A nanobody against a DUF5611 family protein

We start with a nanobody of 117 residues, sitting with all three CDR loops against a largely helical surface of its target, a DUF5611 family protein from Methanomicrobiales. Every structure and every effect on binding here comes from computation, not experiment.

The target: MEEFEVKRGSTKDLASRIPIELSRHFGCEPEPAGGGFAIAYGAIRRLIATPGPEGKTLRVEIETDPSVDDDAVILDTIRKRNAFLEGATGFSSKERVKRSKKKAGA

The starting binder: QVQLQESGGGLVQPGGSLRLSCAASGSILSIFDVGWYRQAPGKQRELVAAILLGTYLKYADSVKGRFTISRDNAKNTVYLQMNSLKPEDTAVYYCTAFNLGDGLSYWGQGTQVTVSS

Co-folded model of the target and the binder:
């Protein structure tokens, strides 16, 4: 399970935005799961996204499908996972790295 | 600034084993897909092993069954266990954090692995 910081201003509505961002980026209907929502897509057998306390973090758990060995499917899955994370949290991967360094060094 | 630091390289006899470690700064292993690349003299860098989407393991055909990639999130470290080493495994091995969708990649300094016949 991975935990991602959510941008200030995006925390309040995180729980309601999770299924919207999942549907928008993966193109499939999410199902309710454990206080959040789940999808299956491409190389992902199951992705569960849940809001952390007060919507300050996004919790994501991914189980992958090892039977998928098509590189194009894997790449497409990665791109959609990245787009979902940016949409839901408000931070790009580059921004998350910058913020991670600040926490470690501050 | 992302920092990746490899260790564990060295000289080993054919059939031997080495374990490479990659210490990452911050939470880089939870942000990026991670992997190991290698480059032998006069050759292009090639993927050795990667962990994609947190749990999907990808290996080059030449190392399948001999090498195992793993990570320890608590230690912010990626490992490459290399067994049954061959002279053709001789190369500089690089730890890499990357995001294929965004084109971002970060590379360590590399660690030399030499398998003497």
């Amino acid at each position: 399970m991975e935990e991602f910081e959510v941008k200030r201003g995006s925390t309040k509505d995180l729980a309601s935005r999770i299924p919207i961002e999942l549907s928008r980026h993966f193109g499939c209907e999410p199902e309710p799961a454990g206080g959040g929502f789940a999808i299956a897509y491409g190389a992902i057998r199951r992705l569960i996204a849940t809001p952390g306390p007060e919507g300050k973090t996004l919790r994501v758990e991914i189980e992958t499908d090892p039977s998928v060995d098509d590189d194009a499917v894997i790449l497409d899955t990665i791109r959609k996972r990245n787009a979902f994370l940016e949409g839901a949290t408000g931070f790009s991967s580059k921004e998350r790295v910058k913020r991670s360094k600040k926490k470690a060094g501050a | 600034q992302v920092q990746l630091q490899e260790s564990g390289g060295g000289l080993v006899q054919p059939g031997g084993s080495l374990r490479l470690s990659c210490a990452a700064s911050g939470s880089i292993l939870s942000i990026f897909d991670v992997g190991w690349y290698r480059q032998a003299p006069g050759k292009q860098r090639e993927l050795v092993a990667a962990i994609l989407l947190g749990t999907y393991l990808k290996y080059a055909d030449s190392v399948k069954g001999r090498f195992t990639i793993s990570r320890d999130n608590a230690k912010n470290t990626v490992y490459l266990q290399m067994n049954s080493l061959k002279p053709e495994d001789t190369a500089v091995y690089y730890c890499t954090a990357f995001n294929l969708g965004d084109g971002l990649s970060y590379w360590g300094q590399g660690t030399q692995v030499t398998v003497s016949s």

Numbering runs sequentially along each chain, with no antibody scheme. In the binder's CDR1, I31 and F32 rest on target S93 and V97, and D33 pairs with target R81. In CDR2, L53 and Y56 flank target T64, and K58 pairs with target D71. From CDR3, N99 hydrogen-bonds to target N82 and S93, while L100 meets target L75.

Round one is I28Y, in CDR1. After this swap, the binder is predicted to bind about as before. The isoleucine has no steady partner, whereas the tyrosine lies against target K103 and hydrogen-bonds through its backbone to target S100. Nearby, binder I31 trades target S93 and R96 for F4. Gains and losses may cancel, and the starting design remains the running best.

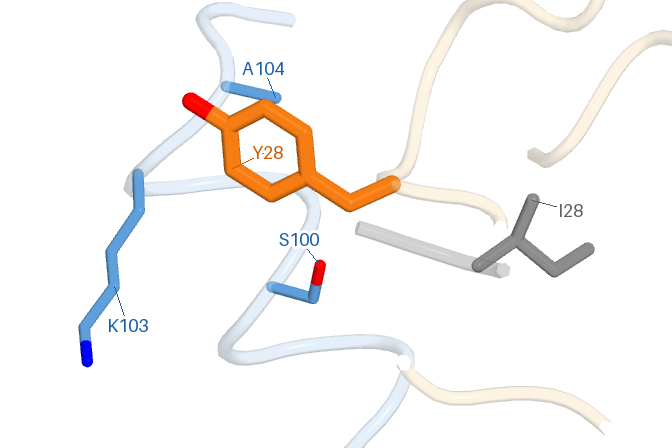
I28Y beside target S100 and K103, with the old side chain gray, the new one orange and target residues blue. Only one of the repeated predictions is pictured each time, with dashes for its possible hydrogen bonds; a bond that most other predictions lack is treated as absent in the text.

Round two moves to CDR2. With L53P introduced, predicted affinity falls sharply. The leucine nestles among target T64, T77, I78 and R81, and the proline variant cannot be placed with confidence. Proline probably fills that space poorly and may distort the loop.

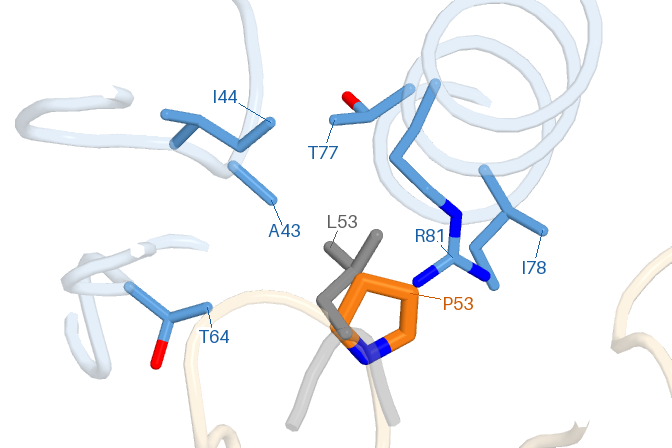
L53P laid onto the earlier pose, near target T64, T77, I78 and R81.

In round three, our model suggests that L53N greatly hinders recognition of the target. The binder adopts a different pose, in which the asparagine finds no lasting contact. Asparagine is close to leucine in size but polar, so the site seems to need a hydrophobic group. We keep the leucine.

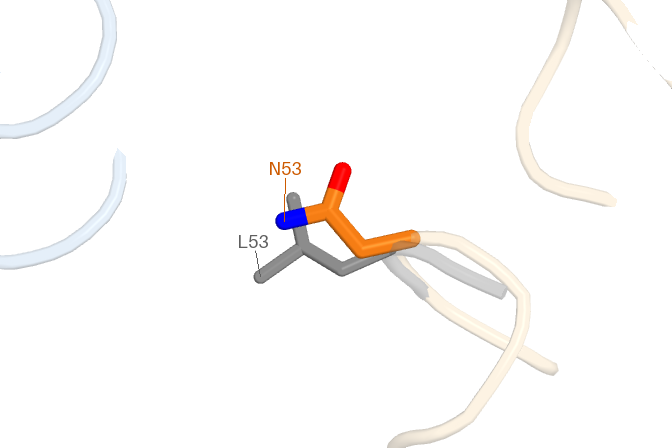
L53N, with the old binder laid onto the new pose and no target residue near enough to draw.

For round four, S30D+Y56E+G101K, the predicted binding outlook is strongly negative. Binder S30 and G101 only graze the target, but Y56 lies against target T64, P66 and I74 and hydrogen-bonds to the V68 backbone. No reliable pose emerges for the variant. Losing the ring could be responsible, as could placing like charges near target E2 and R79.

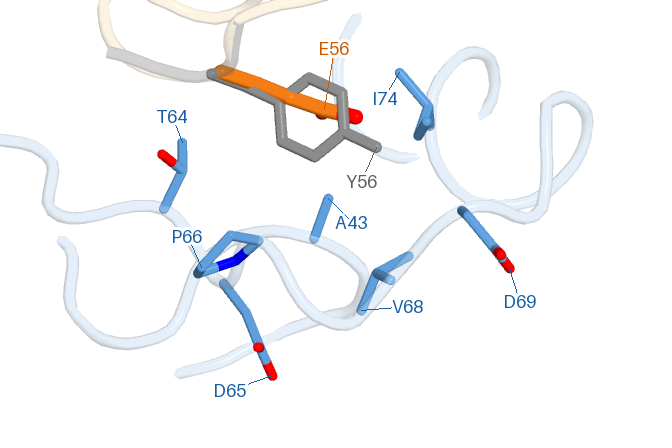
Y56E laid onto the earlier pose, near target T64, P66, V68 and I74.

Round five is S30F+Y56M+G101A, after which the binder is predicted to bind more loosely. The phenylalanine reaches target E2 and the alanine reaches target R79. Methionine touches target A43, T64 and I74, but the tyrosine's hydrogen bonds are gone. That is a plausible cost, though we cannot separate the three swaps.

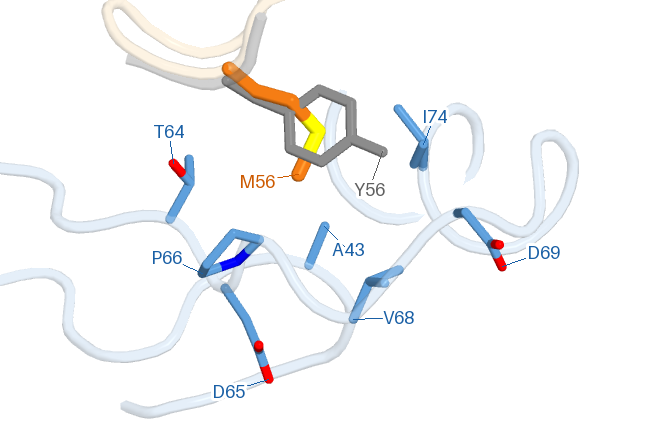
Y56M among target A43, T64, V68 and I74.

Round six is in CDR1. With F32Y introduced, computed affinity falls. Either ring rests on target S93 and V97, and binder Q1 loses touch with target K101. The added hydroxyl may be awkward to accommodate, but the contacts offer no clear explanation.

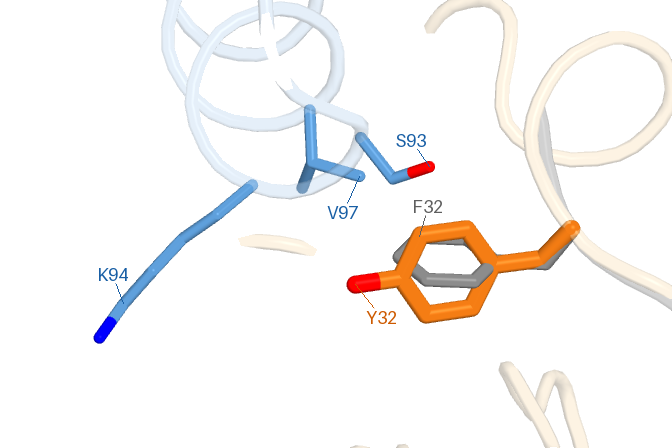
F32Y beside target S93, K94 and V97.

In round seven, our model suggests that N99I, in CDR3, hinders recognition. Isoleucine still touches target S93 but cannot make the asparagine's hydrogen bonds to N82 and S93. Binder I31 and F32 also lose that serine, although binder D102 gains a hydrogen bond to it. The exchange seems a poor one, and the starting design is still the running best.

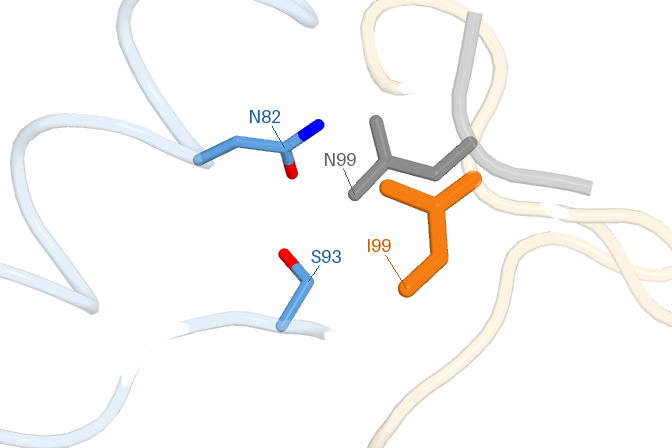
N99I beside target N82 and S93.

For round eight, L100W, the predicted binding outlook is positive. Where leucine meets target L75, tryptophan covers both L75 and I78, about a helical turn apart. The broad ring probably buries more of this hydrophobic patch. Binder Q1 loses target K101 here too, so that contact looks dispensable. This becomes the running best.

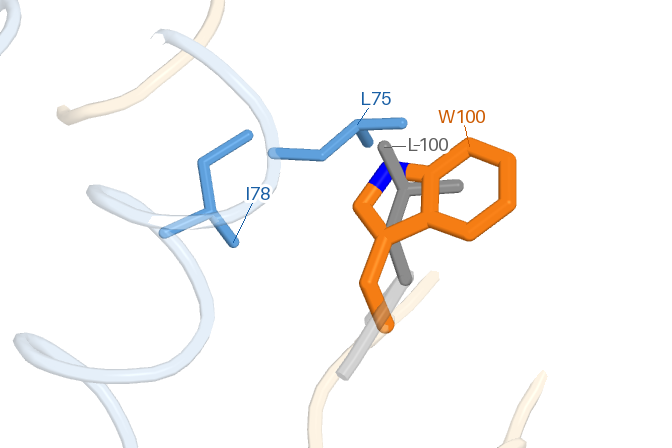
L100W beside target L75 and I78.

Round nine adds Y56W, after which the binder is expected to bind far more loosely. In the running best, the tyrosine lies along target T64, D65, P66, V68 and I74. Tryptophan keeps V68 and I74 but loses the rest, including the backbone hydrogen bond to T64. The salt bridge from binder framework R71 to target E2 also goes. The larger ring apparently fits this loop poorly, so tyrosine stays.

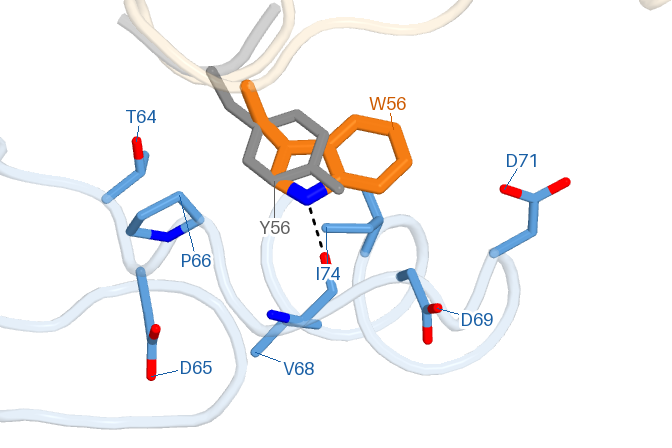
Y56W among target T64, D65, P66, V68 and I74.

Round ten returns to I28Y, now alongside W100. With it introduced, predicted affinity rises. In place of an unengaged isoleucine, the tyrosine leans on target S100 and hydrogen-bonds to the K103 backbone. Binder W100 also picks up target D71 and I74, while some contacts lapse, including binder L52 with target I78. The value of a swap evidently can depend on its background. The running best now carries I28Y+L100W.

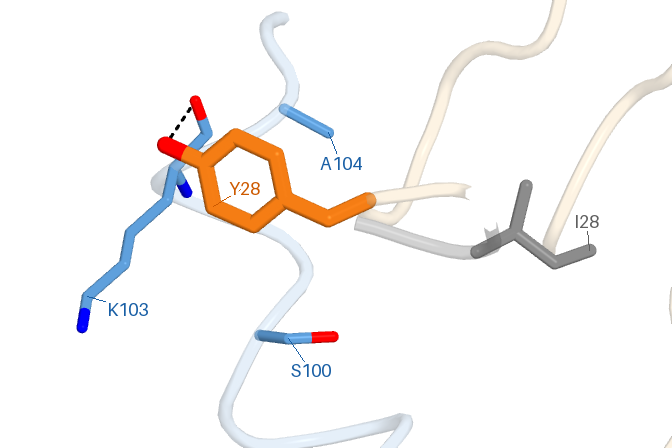
I28Y near target S100, K103 and A104, with the old binder laid onto the new pose.

In round eleven, our model suggests that L52I+K58R+L104V greatly hinders recognition. The isoleucine gains target I78, the arginine preserves the salt bridge to target D71, and position 104 shifts from target S93 to K94. Binder W100 loses D71. These modest changes do not readily explain so large a drop.

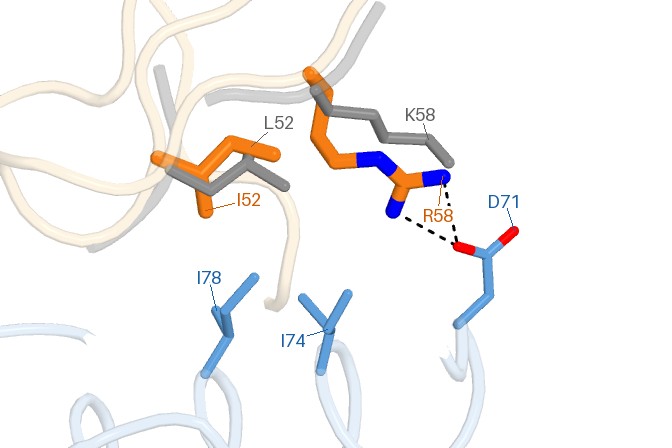
L52I and K58R near target D71, I74 and I78.

Round twelve takes L52I alone, and the computed binding outlook is negative. Leucine only brushes target T64, I74 and I78, while isoleucine settles against I78, so an added contact need not help. Branching nearer the backbone may disturb CDR2. The drop is smaller than in round eleven, suggesting that K58R, L104V or both add a cost there.

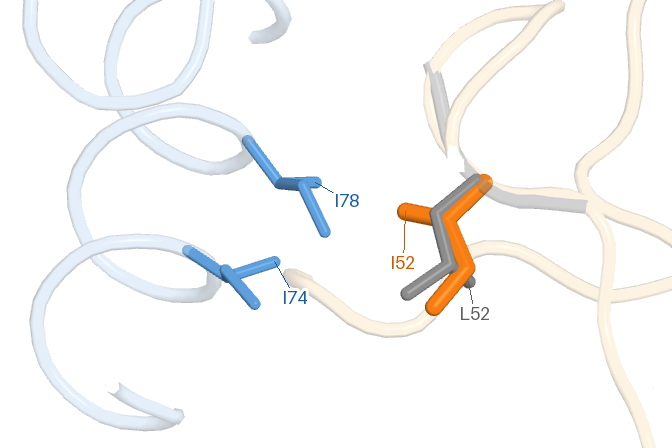
L52I beside target I74 and I78.

Round thirteen is D33E+K58R+L104V, after which the binder is predicted to bind much more loosely. Binder D33 by now only skims target R81, and glutamate restores the salt bridge. Arginine pairs with target D69 as well as D71. However, the valine has no steady partner, binder W100 loses target D71 and I74, and binder D102 loses its hydrogen bond to target S93. Those losses may outweigh the new charge pairs.

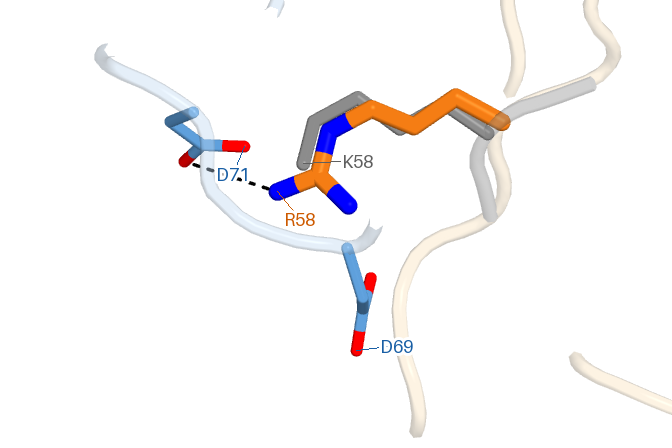
K58R beside target D69 and D71.

In round fourteen, with D33E+L52I+K58R introduced, modelled affinity falls steeply. The new side chains meet target R81, I78 and D71 respectively, while binder Y56 loses target D65, hardly an obvious cause. K58R is common to all three of these combinations, which makes it a suspect, but it is never tested alone. The running best remains I28Y+L100W.

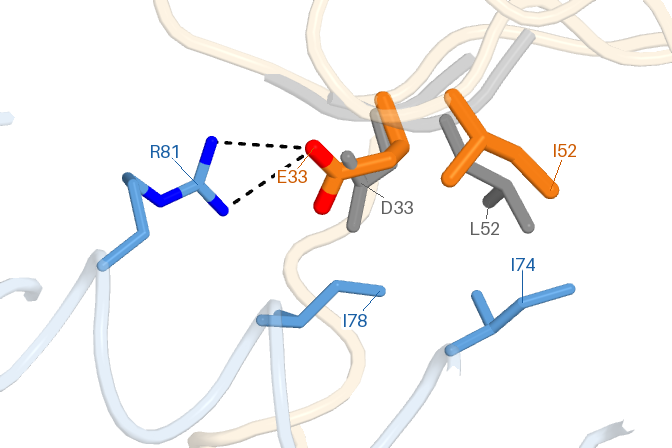
L52I and D33E near target I74, I78 and R81.

In round fifteen, our model suggests that F32M+D33E+N99V enhances recognition. Methionine keeps the phenylalanine's contact with target V97. Glutamate, a carbon longer than aspartate, lies against target I78 and pairs with R81. Valine gives up the asparagine's hydrogen bonds but touches target S93, and the backbone of binder W100 now bonds to target N82. Binder S27 also engages target V97. These gains may offset the kind of loss we saw with N99I, though no single swap can take the credit. All three join the running best.

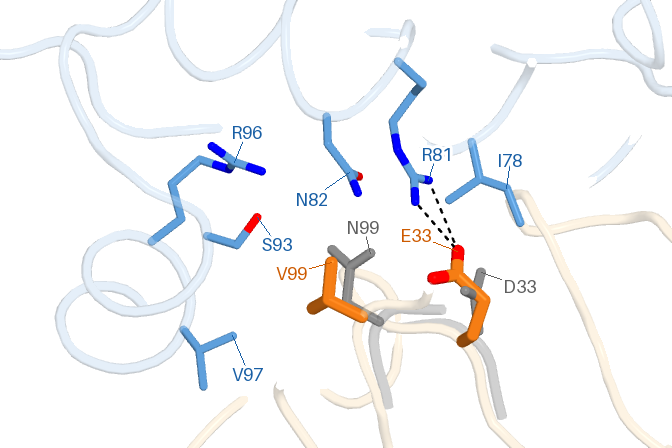
N99V and D33E near target I78, R81, N82 and S93.

For round sixteen, S30N+L53H+Y56V, the predicted binding outlook is strongly negative. Beforehand, binder S30 hydrogen-bonds to target E2, and L53 and Y56 cover the surface around target T64. The variant has no dependable pose. Earlier rounds point to the CDR2 swaps as the likely cause, and none of the three is kept.

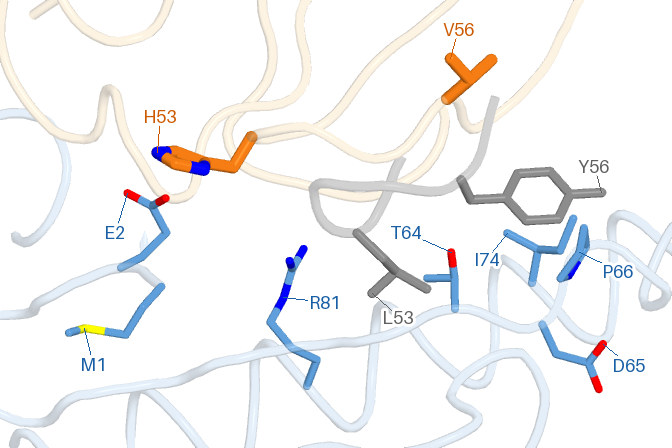
L53H and Y56V laid onto the earlier pose, near target T64, P66, I74 and R81.

The best design overall is therefore I28Y+F32M+D33E+N99V+L100W. It is predicted to bind far better than the start, with a confidently modelled interface.

Its sequence: QVQLQESGGGLVQPGGSLRLSCAASGSYLSIMEVGWYRQAPGKQRELVAAILLGTYLKYADSVKGRFTISRDNAKNTVYLQMNSLKPEDTAVYYCTAFVWGDGLSYWGQGTQVTVSS

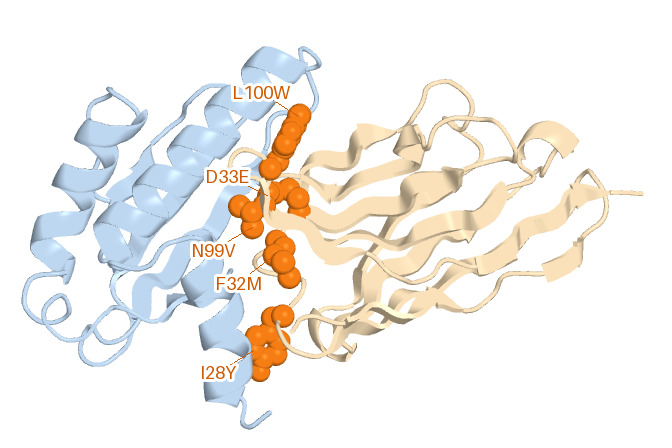
The whole final complex, with the target pale blue, the binder pale orange and side chains that differ from the start as orange spheres.

So what does this target want? The predictions favor a CDR2 anchored by leucine at 53, among target T64, T77, I78 and R81, and tyrosine at 56, combining packing and hydrogen bonds along target T64 to V68. They favor tryptophan at binder position 100, over the hydrophobic patch of target I74, L75 and I78, and, with that in place, tyrosine at 28 against target S100. Methionine at 32, glutamate at 33 and valine at 99 are favored as a set, offering nonpolar contact to target V97 and S93 and a negative charge to R81.

The predictions argue against proline or asparagine at binder position 53, tryptophan at 56 and isoleucine at 52, and against F32Y or N99I alone. Lysine looks the safer choice at 58, facing target D71. Above all, the predictions favor keeping the CDR2 anchors intact, and caution that an extra contact or salt bridge need not raise predicted affinity.